Reshaping a minibinder for a YbhB/YbcL family protein

The surface this binder covers is made mostly of loops, where prolines and glycines lie near two phenylalanines and several charged side chains. It belongs to our target, a YbhB/YbcL family Raf kinase inhibitor-like protein. Nothing here is measured in a lab: structures and binding effects alike are computed predictions.

The target: MRLESKDFQDGSTIPSEFTCDGRDISPQLSWEDVPEGTKSFALSVTDPDAPGGEFIHWLVYDIPQDVRNIDRASVPEGAEQVENDFGKKEYGGPCPPSGTHRYIFTLFALDTEHLKDVNRNNFFDKVEKHSLAKAELKGLYQRKR

The starting minibinder, 63 residues long: QFKNLDEFLEFLREQGADEEDVEEARREYESNKTFRNRPNAFWYLMFLKIMDRREARKKKKKR

Computed backbone of the complex, before any changes:
Amino acid sequence: MRLESKDFQDGSTIPSEFTCDGRDISPQLSWEDVPEGTKSFALSVTDPDAPGGEFIHWLVYDIPQDVRNIDRASVPEGAEQVENDFGKKEYGGPCPPSGTHRYIFTLFALDTEHLKDVNRNNFFDKVEKHSLAKAELKGLYQRKR
Amino acid sequence: QFKNLDEFLEFLREQGADEEDVEEARREYESNKTFRNRPNAFWYLMFLKIMDRREARKKKKKR
């Protein structure tokens, strides 16, 4: 399984449009090579470099099994969102307080169509339990200061 | 990564925060118990607030 974006290459800088220095909208995402038995997808965006510990930027689940693309600033029909570490059920773009941080977009192919009773505390545990495969796309960002 | 508030406040000083910023961080942590269950969100958001304020001060002083 492979995850990519038309907006940035793996290991490259995320354009400021998708960050707190710009429009703070989610980038385009697409994927391929989905394993057989996939019933849904989940998506996370995390910053492992945040001071004091990993910071959660975006959590999405129940992405339908026929979806292969997410447009900029959108969420697939039928998908659900979970509260991020900004306290919002939405994408929150890169906004590192200092230095260059990694932003890890992780797609999970799941063996179940729907997850139940999902919250921020159990998202990763529930997703990993049902995970058939995962793919990562890494972006970098440093504030324009 | 930080064990407690004092470790975070020392990190802020190392990053160039003045004592007014450090005292603000202390007051906000102590007054808002919601962050105590999610201290990494507080560390991040408070540090971000201070760094953005410092950048705004620098822009006013540069010529």

Each step makes one or more swaps in the binder and is judged against the running best, initially this starting design.

Q: What do F2I, W43L and M51W do together?

A: The variant ranks far worse, and the starting design stays. Originally, binder loop residue Phe2 lies against target Pro51 and Gly52, while on the binder's fourth helix Trp43 touches target Gly52 and Met51 meets target Pro97 and Arg145. The variant cannot be placed reliably, so no single swap takes the blame.

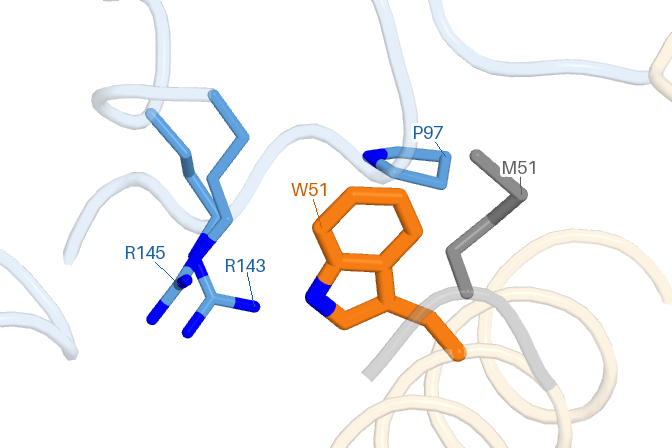
M51W near target Pro97, Arg143 and Arg145, with the old side chain gray, the new one orange and target residues blue. Here and below, any dashes link polar atoms that lie close in one sampled model; some don't hold up in repeat predictions, and the text doesn't count them.

Q: How does R38H fare?

A: It is predicted to bind worse and is dropped. Binder loop residue Arg38 rests against target Arg120, so removing its positive charge might seem helpful. Yet histidine yields no trustworthy docked structure, and the contacts don't explain why.

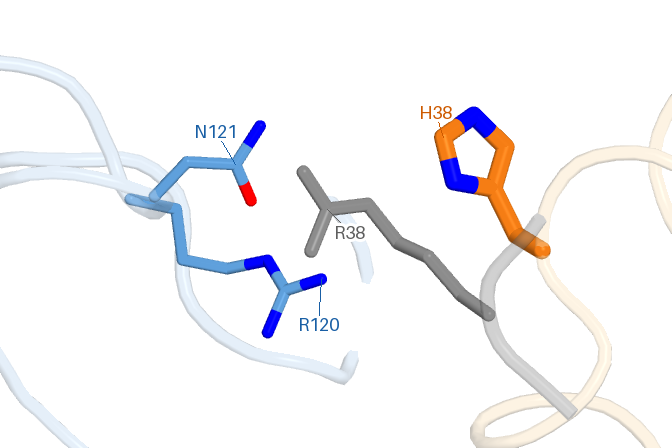
R38H beside target Arg120 and Asn121.

Q: What happens with D52N?

A: The binder is predicted to bind more weakly, so Asp52 stays. From the fourth helix, it forms salt bridges with target Arg143 and Arg145. Neutral asparagine manages only a hydrogen bond to the former, and binder Met51 loses its backbone hydrogen bond to the latter. The negative charge appears to matter.

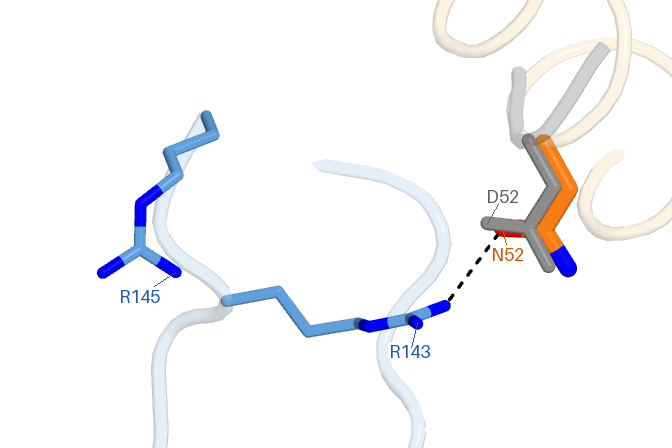
D52N with target Arg143 and Arg145.

Q: And M51V, one position earlier?

A: It is predicted to bind better and becomes the running best. Valine keeps methionine's contact with target Pro97, although the backbone hydrogen bond to target Arg145 goes. Perhaps a compact hydrophobic side chain covers the proline with less flexibility to give up.

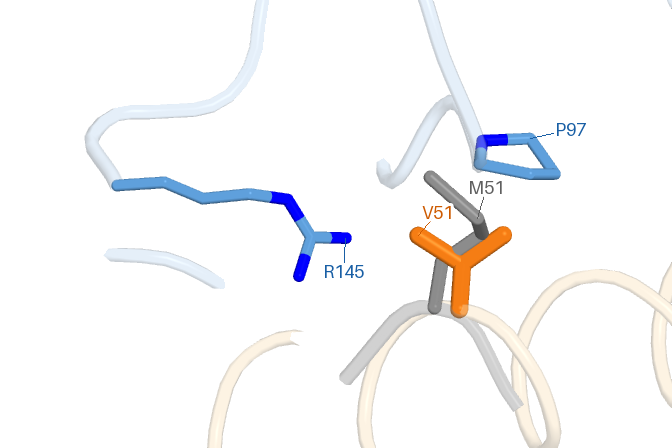
M51V with target Pro97 and Arg145.

Q: What comes of combining R38F, Y44A and F47M?

A: By the model, this variant is far less likely to bind, and it is set aside. In the running best, binder Arg38 makes a salt bridge with target Asp85. Binder Tyr44 sits against target Ala50, Phe55 and Pro97 and hydrogen-bonds to the backbone of target Cys95, while binder Phe47 spans target Pro51 and Pro97. With all three changed, no dependable arrangement emerges.

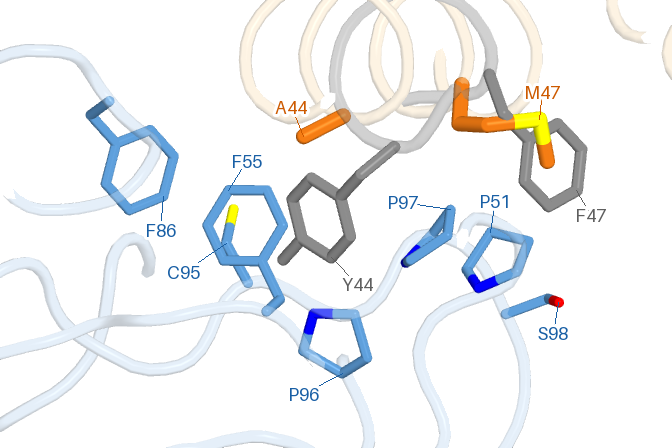
Y44A and F47M among target Pro51, Phe55, Cys95 and Pro97.

Q: Does F11W change anything?

A: It ranks about the same, so Phe11 stays in the binder's first helix. Either ring touches target Pro51. With tryptophan, binder Asn40 loses its hydrogen bond to the backbone of target Glu54 and binder Phe47 leaves target Pro51, at no evident net cost.

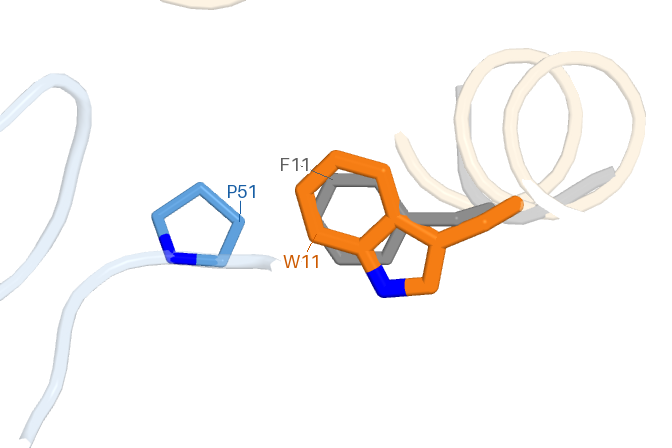
F11W beside target Pro51.

Q: What about L48A?

A: This swap is predicted to destabilize the complex greatly and is discarded. Leu48, on the binder's fourth helix, nestles against target Cys95 and Pro97. Alanine's methyl group probably leaves that space unfilled, and the binder's position becomes uncertain.

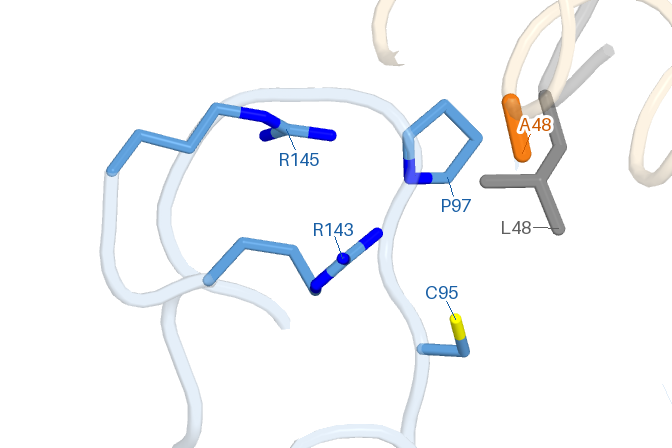
L48A near target Cys95 and Pro97.

Q: What does E55K do?

A: It ranks far worse, and the binder keeps Glu55. That fourth-helix glutamate lies against target Arg145, whereas lysine brings a positive charge near target Arg143. Binder Asp52 also loses its salt bridge to target Arg145. Repulsion from the arginine pair is the likely cause.

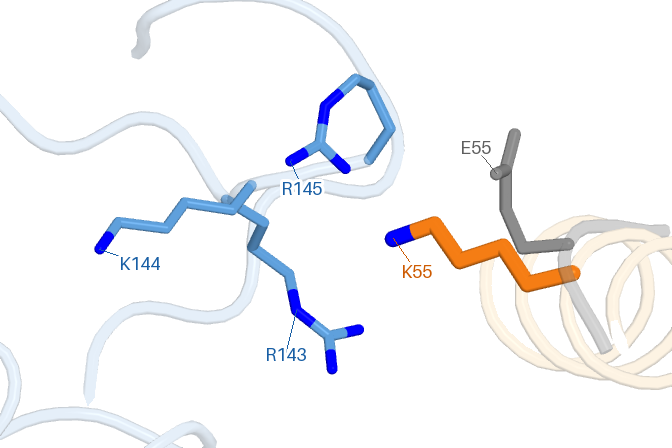
E55K with target Arg143, Lys144 and Arg145.

Q: How do F11A, N40H and L45F work as a set?

A: The design is predicted to bind far worse and is not kept. Beforehand, binder Phe11 touches target Pro51, binder Asn40 meets target Gly53 and the backbone of target Glu54, and binder Leu45 leans on target Phe55 and Phe86. Afterward there is no convincing fit, and the three effects cannot be separated.

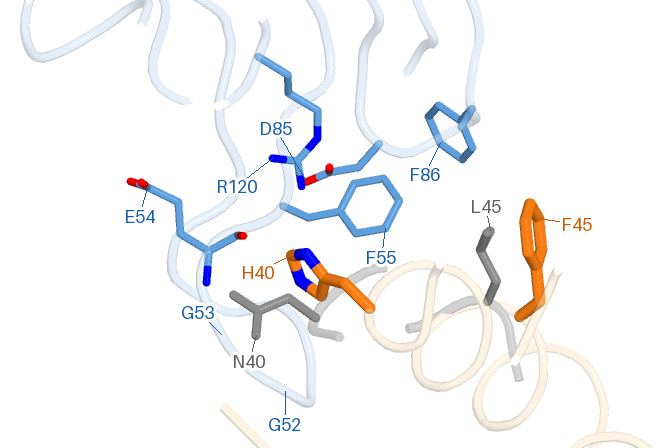
N40H and L45F near target Gly53, Glu54, Phe55 and Phe86.

Q: What follows from Y44V, L48V and V51E?

A: Binding is predicted to be far weaker, leaving the running best unchanged. All three original binder residues touch target Pro97, and the variant has no reliable placement. Shrinking two side chains and charging the third plausibly spoils the nonpolar cover over that proline.

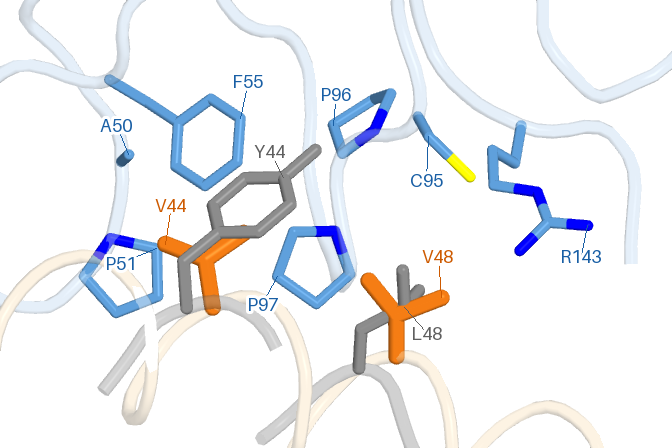
Y44V and L48V among target Ala50, Phe55, Cys95 and Pro97.

Q: What does the model make of L48H?

A: It finds the variant far less likely to bind, so binder Leu48 remains. Leucine's packing against target Cys95 and Pro97 gives way to an uncertain complex. Since both small alanine and polar histidine do badly, this spot seems to need leucine's combination of size, shape and greasiness.

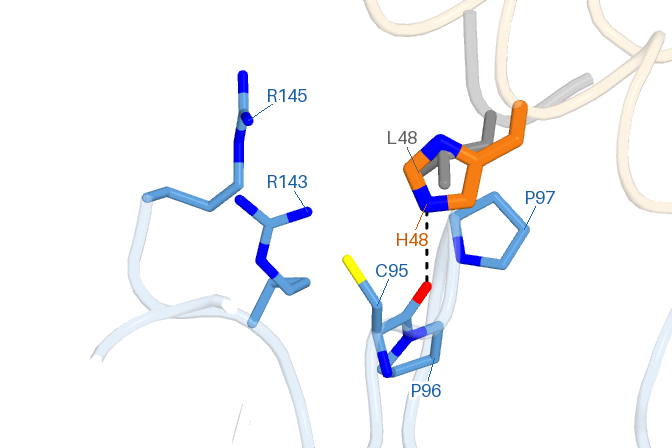
L48H near target Cys95, Pro96 and Pro97.

Q: Where does L45V land?

A: It ranks far worse and is dropped. Leu45, on the binder's fourth helix, presses on target Phe55 and Phe86, but valine only grazes them, and binder Asn40 loses its hydrogen bond to target Glu54. Valine is still hydrophobic, so reach is probably what it lacks.

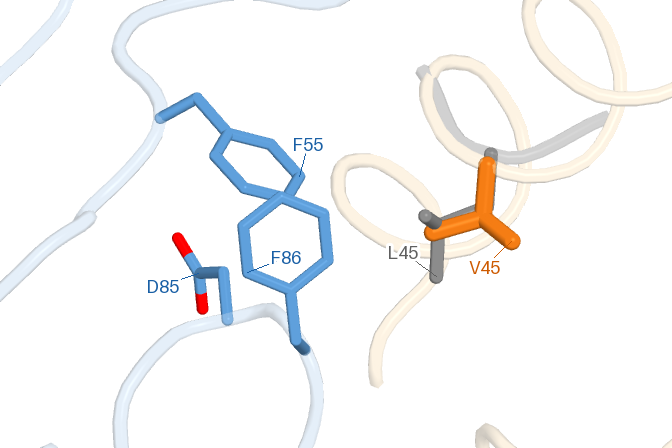
L45V with target Phe55, Asp85 and Phe86.

Q: What happens when F35H, Y44Q and F47Y arrive together?

A: They are predicted to stabilize the complex, and all three join the running best. Binder Gln44 still touches target Ala50, Phe55 and Pro97, without tyrosine's hydrogen bond to target Cys95. Binder Tyr47 stays on target Pro51 and Pro97 and adds a hydrogen bond to target Ser98. Position 35, in the binder's third helix, makes no lasting contact either way. The new bond may help, but no variant isolates it.

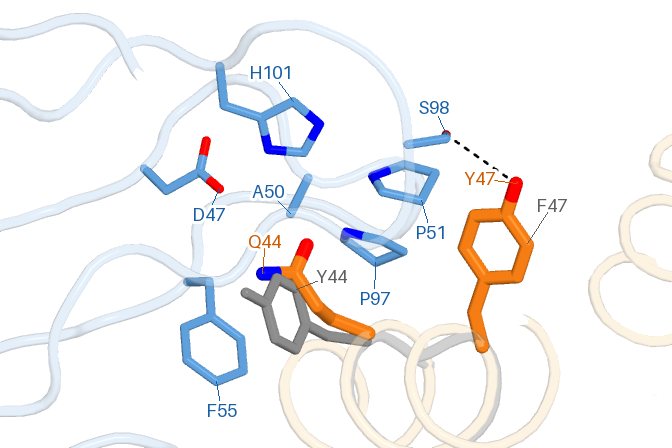
Y44Q and F47Y among target Ala50, Pro51, Phe55, Pro97 and Ser98.

Q: What is the effect of D18E?

A: The variant is predicted to bind worse, so Asp18 stays. Neither acid at this binder loop position holds steady contact with the target. Binder Asn40 loses its hydrogen bond to target Glu54, but the link to the swap is unclear.

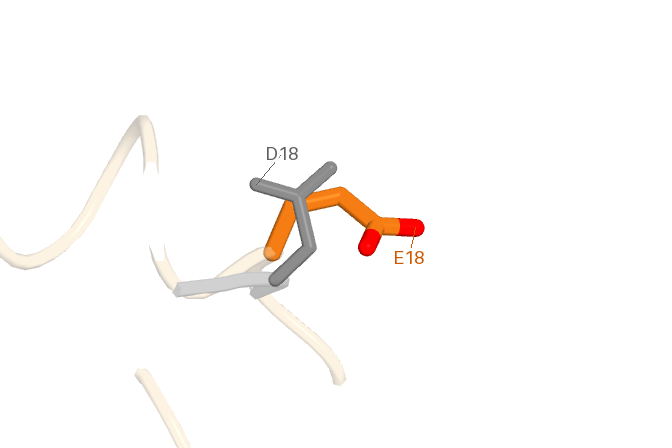
D18E, with no target residue close enough to draw.

Q: How about Q1K, at the binder's tip?

A: Predicted binding is essentially unchanged, and Gln1 is retained. Glutamine touches target Gly52 and Gly53. Lysine keeps the first contact and forms a backbone-to-backbone hydrogen bond with target Pro51, apparently an even trade.

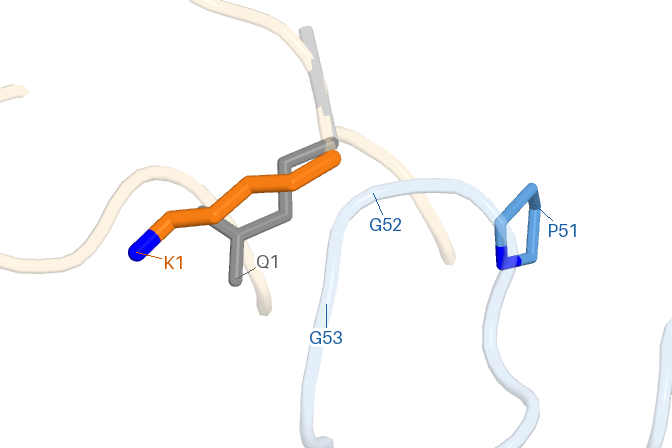
Q1K beside target Pro51, Gly52 and Gly53.

Q: What does W43Y bring?

A: The binder is predicted to bind more tightly, making this the running best. Tyrosine lies on target Gly52 as tryptophan does, and glycine's exposed backbone suits a flat ring. Meanwhile, contact with target Pro51 passes from binder Tyr47 to binder Gln44. The smaller ring may let the fourth helix settle differently.

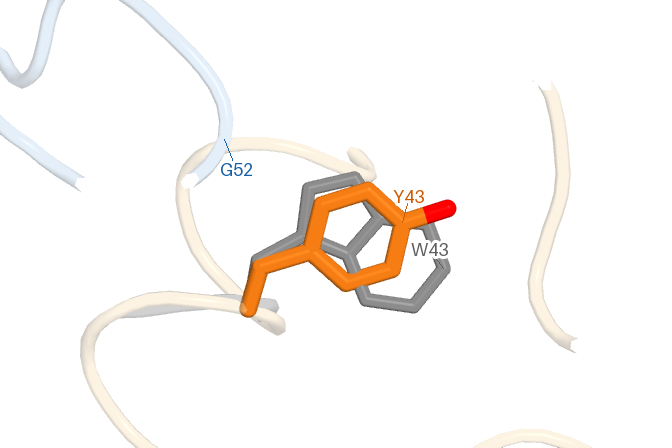
W43Y against target Gly52.

Q: How do R38I, A41L and L45N fare together?

A: The trio ranks far worse and is discarded. In the running best, binder Arg38 and Ala41 both touch target Asp85, the arginine with a salt bridge, and binder Leu45 covers target Phe55 and Phe86. The variant finds no credible seat. Lost charge pairing, crowding and a polar group facing the phenylalanines could each contribute.

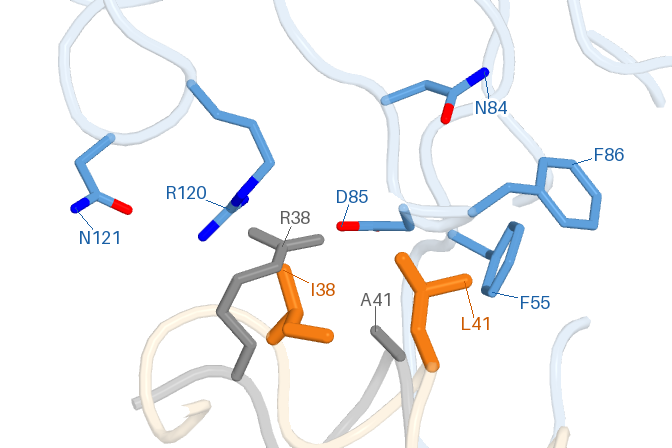
R38I and A41L laid onto the earlier design's pose, near target Asp85, Phe86 and Arg120.

Q: What does D18E do with binder Tyr43 in place?

A: It ranks about level and is not adopted. Again, neither side chain engages the target steadily, so the contacts don't explain why the result differs from before.

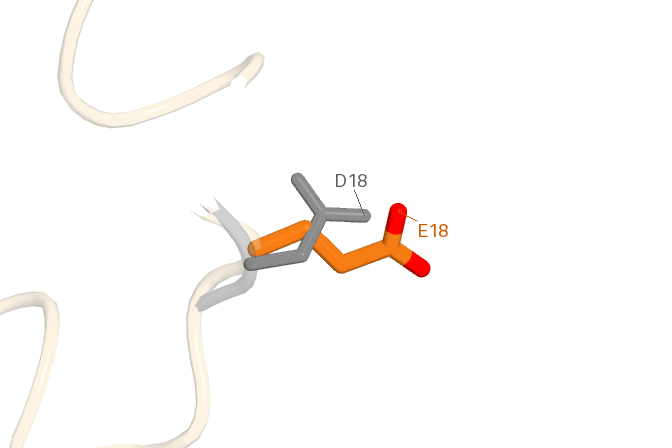
D18E, with no target residue within drawing distance.

The best design overall carries F35H, W43Y, Y44Q, F47Y and M51V. It ranks far better than the start, and its interface is predicted with confidence.

Its sequence: QFKNLDEFLEFLREQGADEEDVEEARREYESNKTHRNRPNAFYQLMYLKIVDRREARKKKKKR

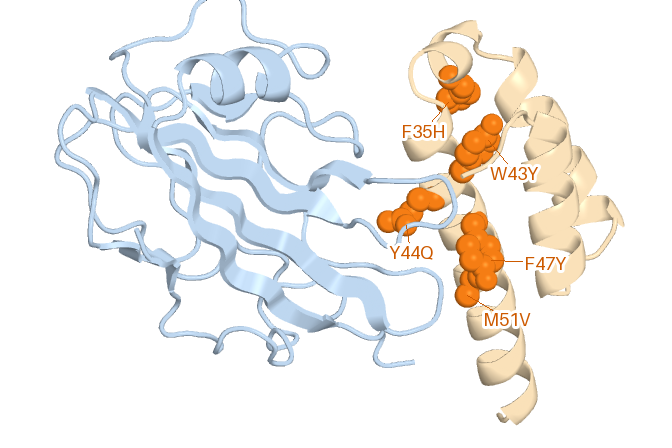
The whole final complex, with the target pale blue, the binder pale orange and side chains that differ from the start as orange spheres.

The predictions favor a binder whose fourth helix carries the interface, with Leu45 reaching target Phe55 and Phe86, Leu48 against target Cys95 and Pro97, and a compact Val51 on that same proline. They prefer tyrosine to tryptophan at binder position 43, over target Gly52. Binder Gln44 and Tyr47, the latter hydrogen-bonded to target Ser98, are supported only as a package with His35.

They also favor acidic side chains at binder positions 52 and 55, facing target Arg143 and Arg145, and keeping binder Arg38 near target Asp85. The changes to avoid in the binder are shortening either leucine, putting histidine at 38 or 48, neutralizing Asp52 and placing a positive charge at 55.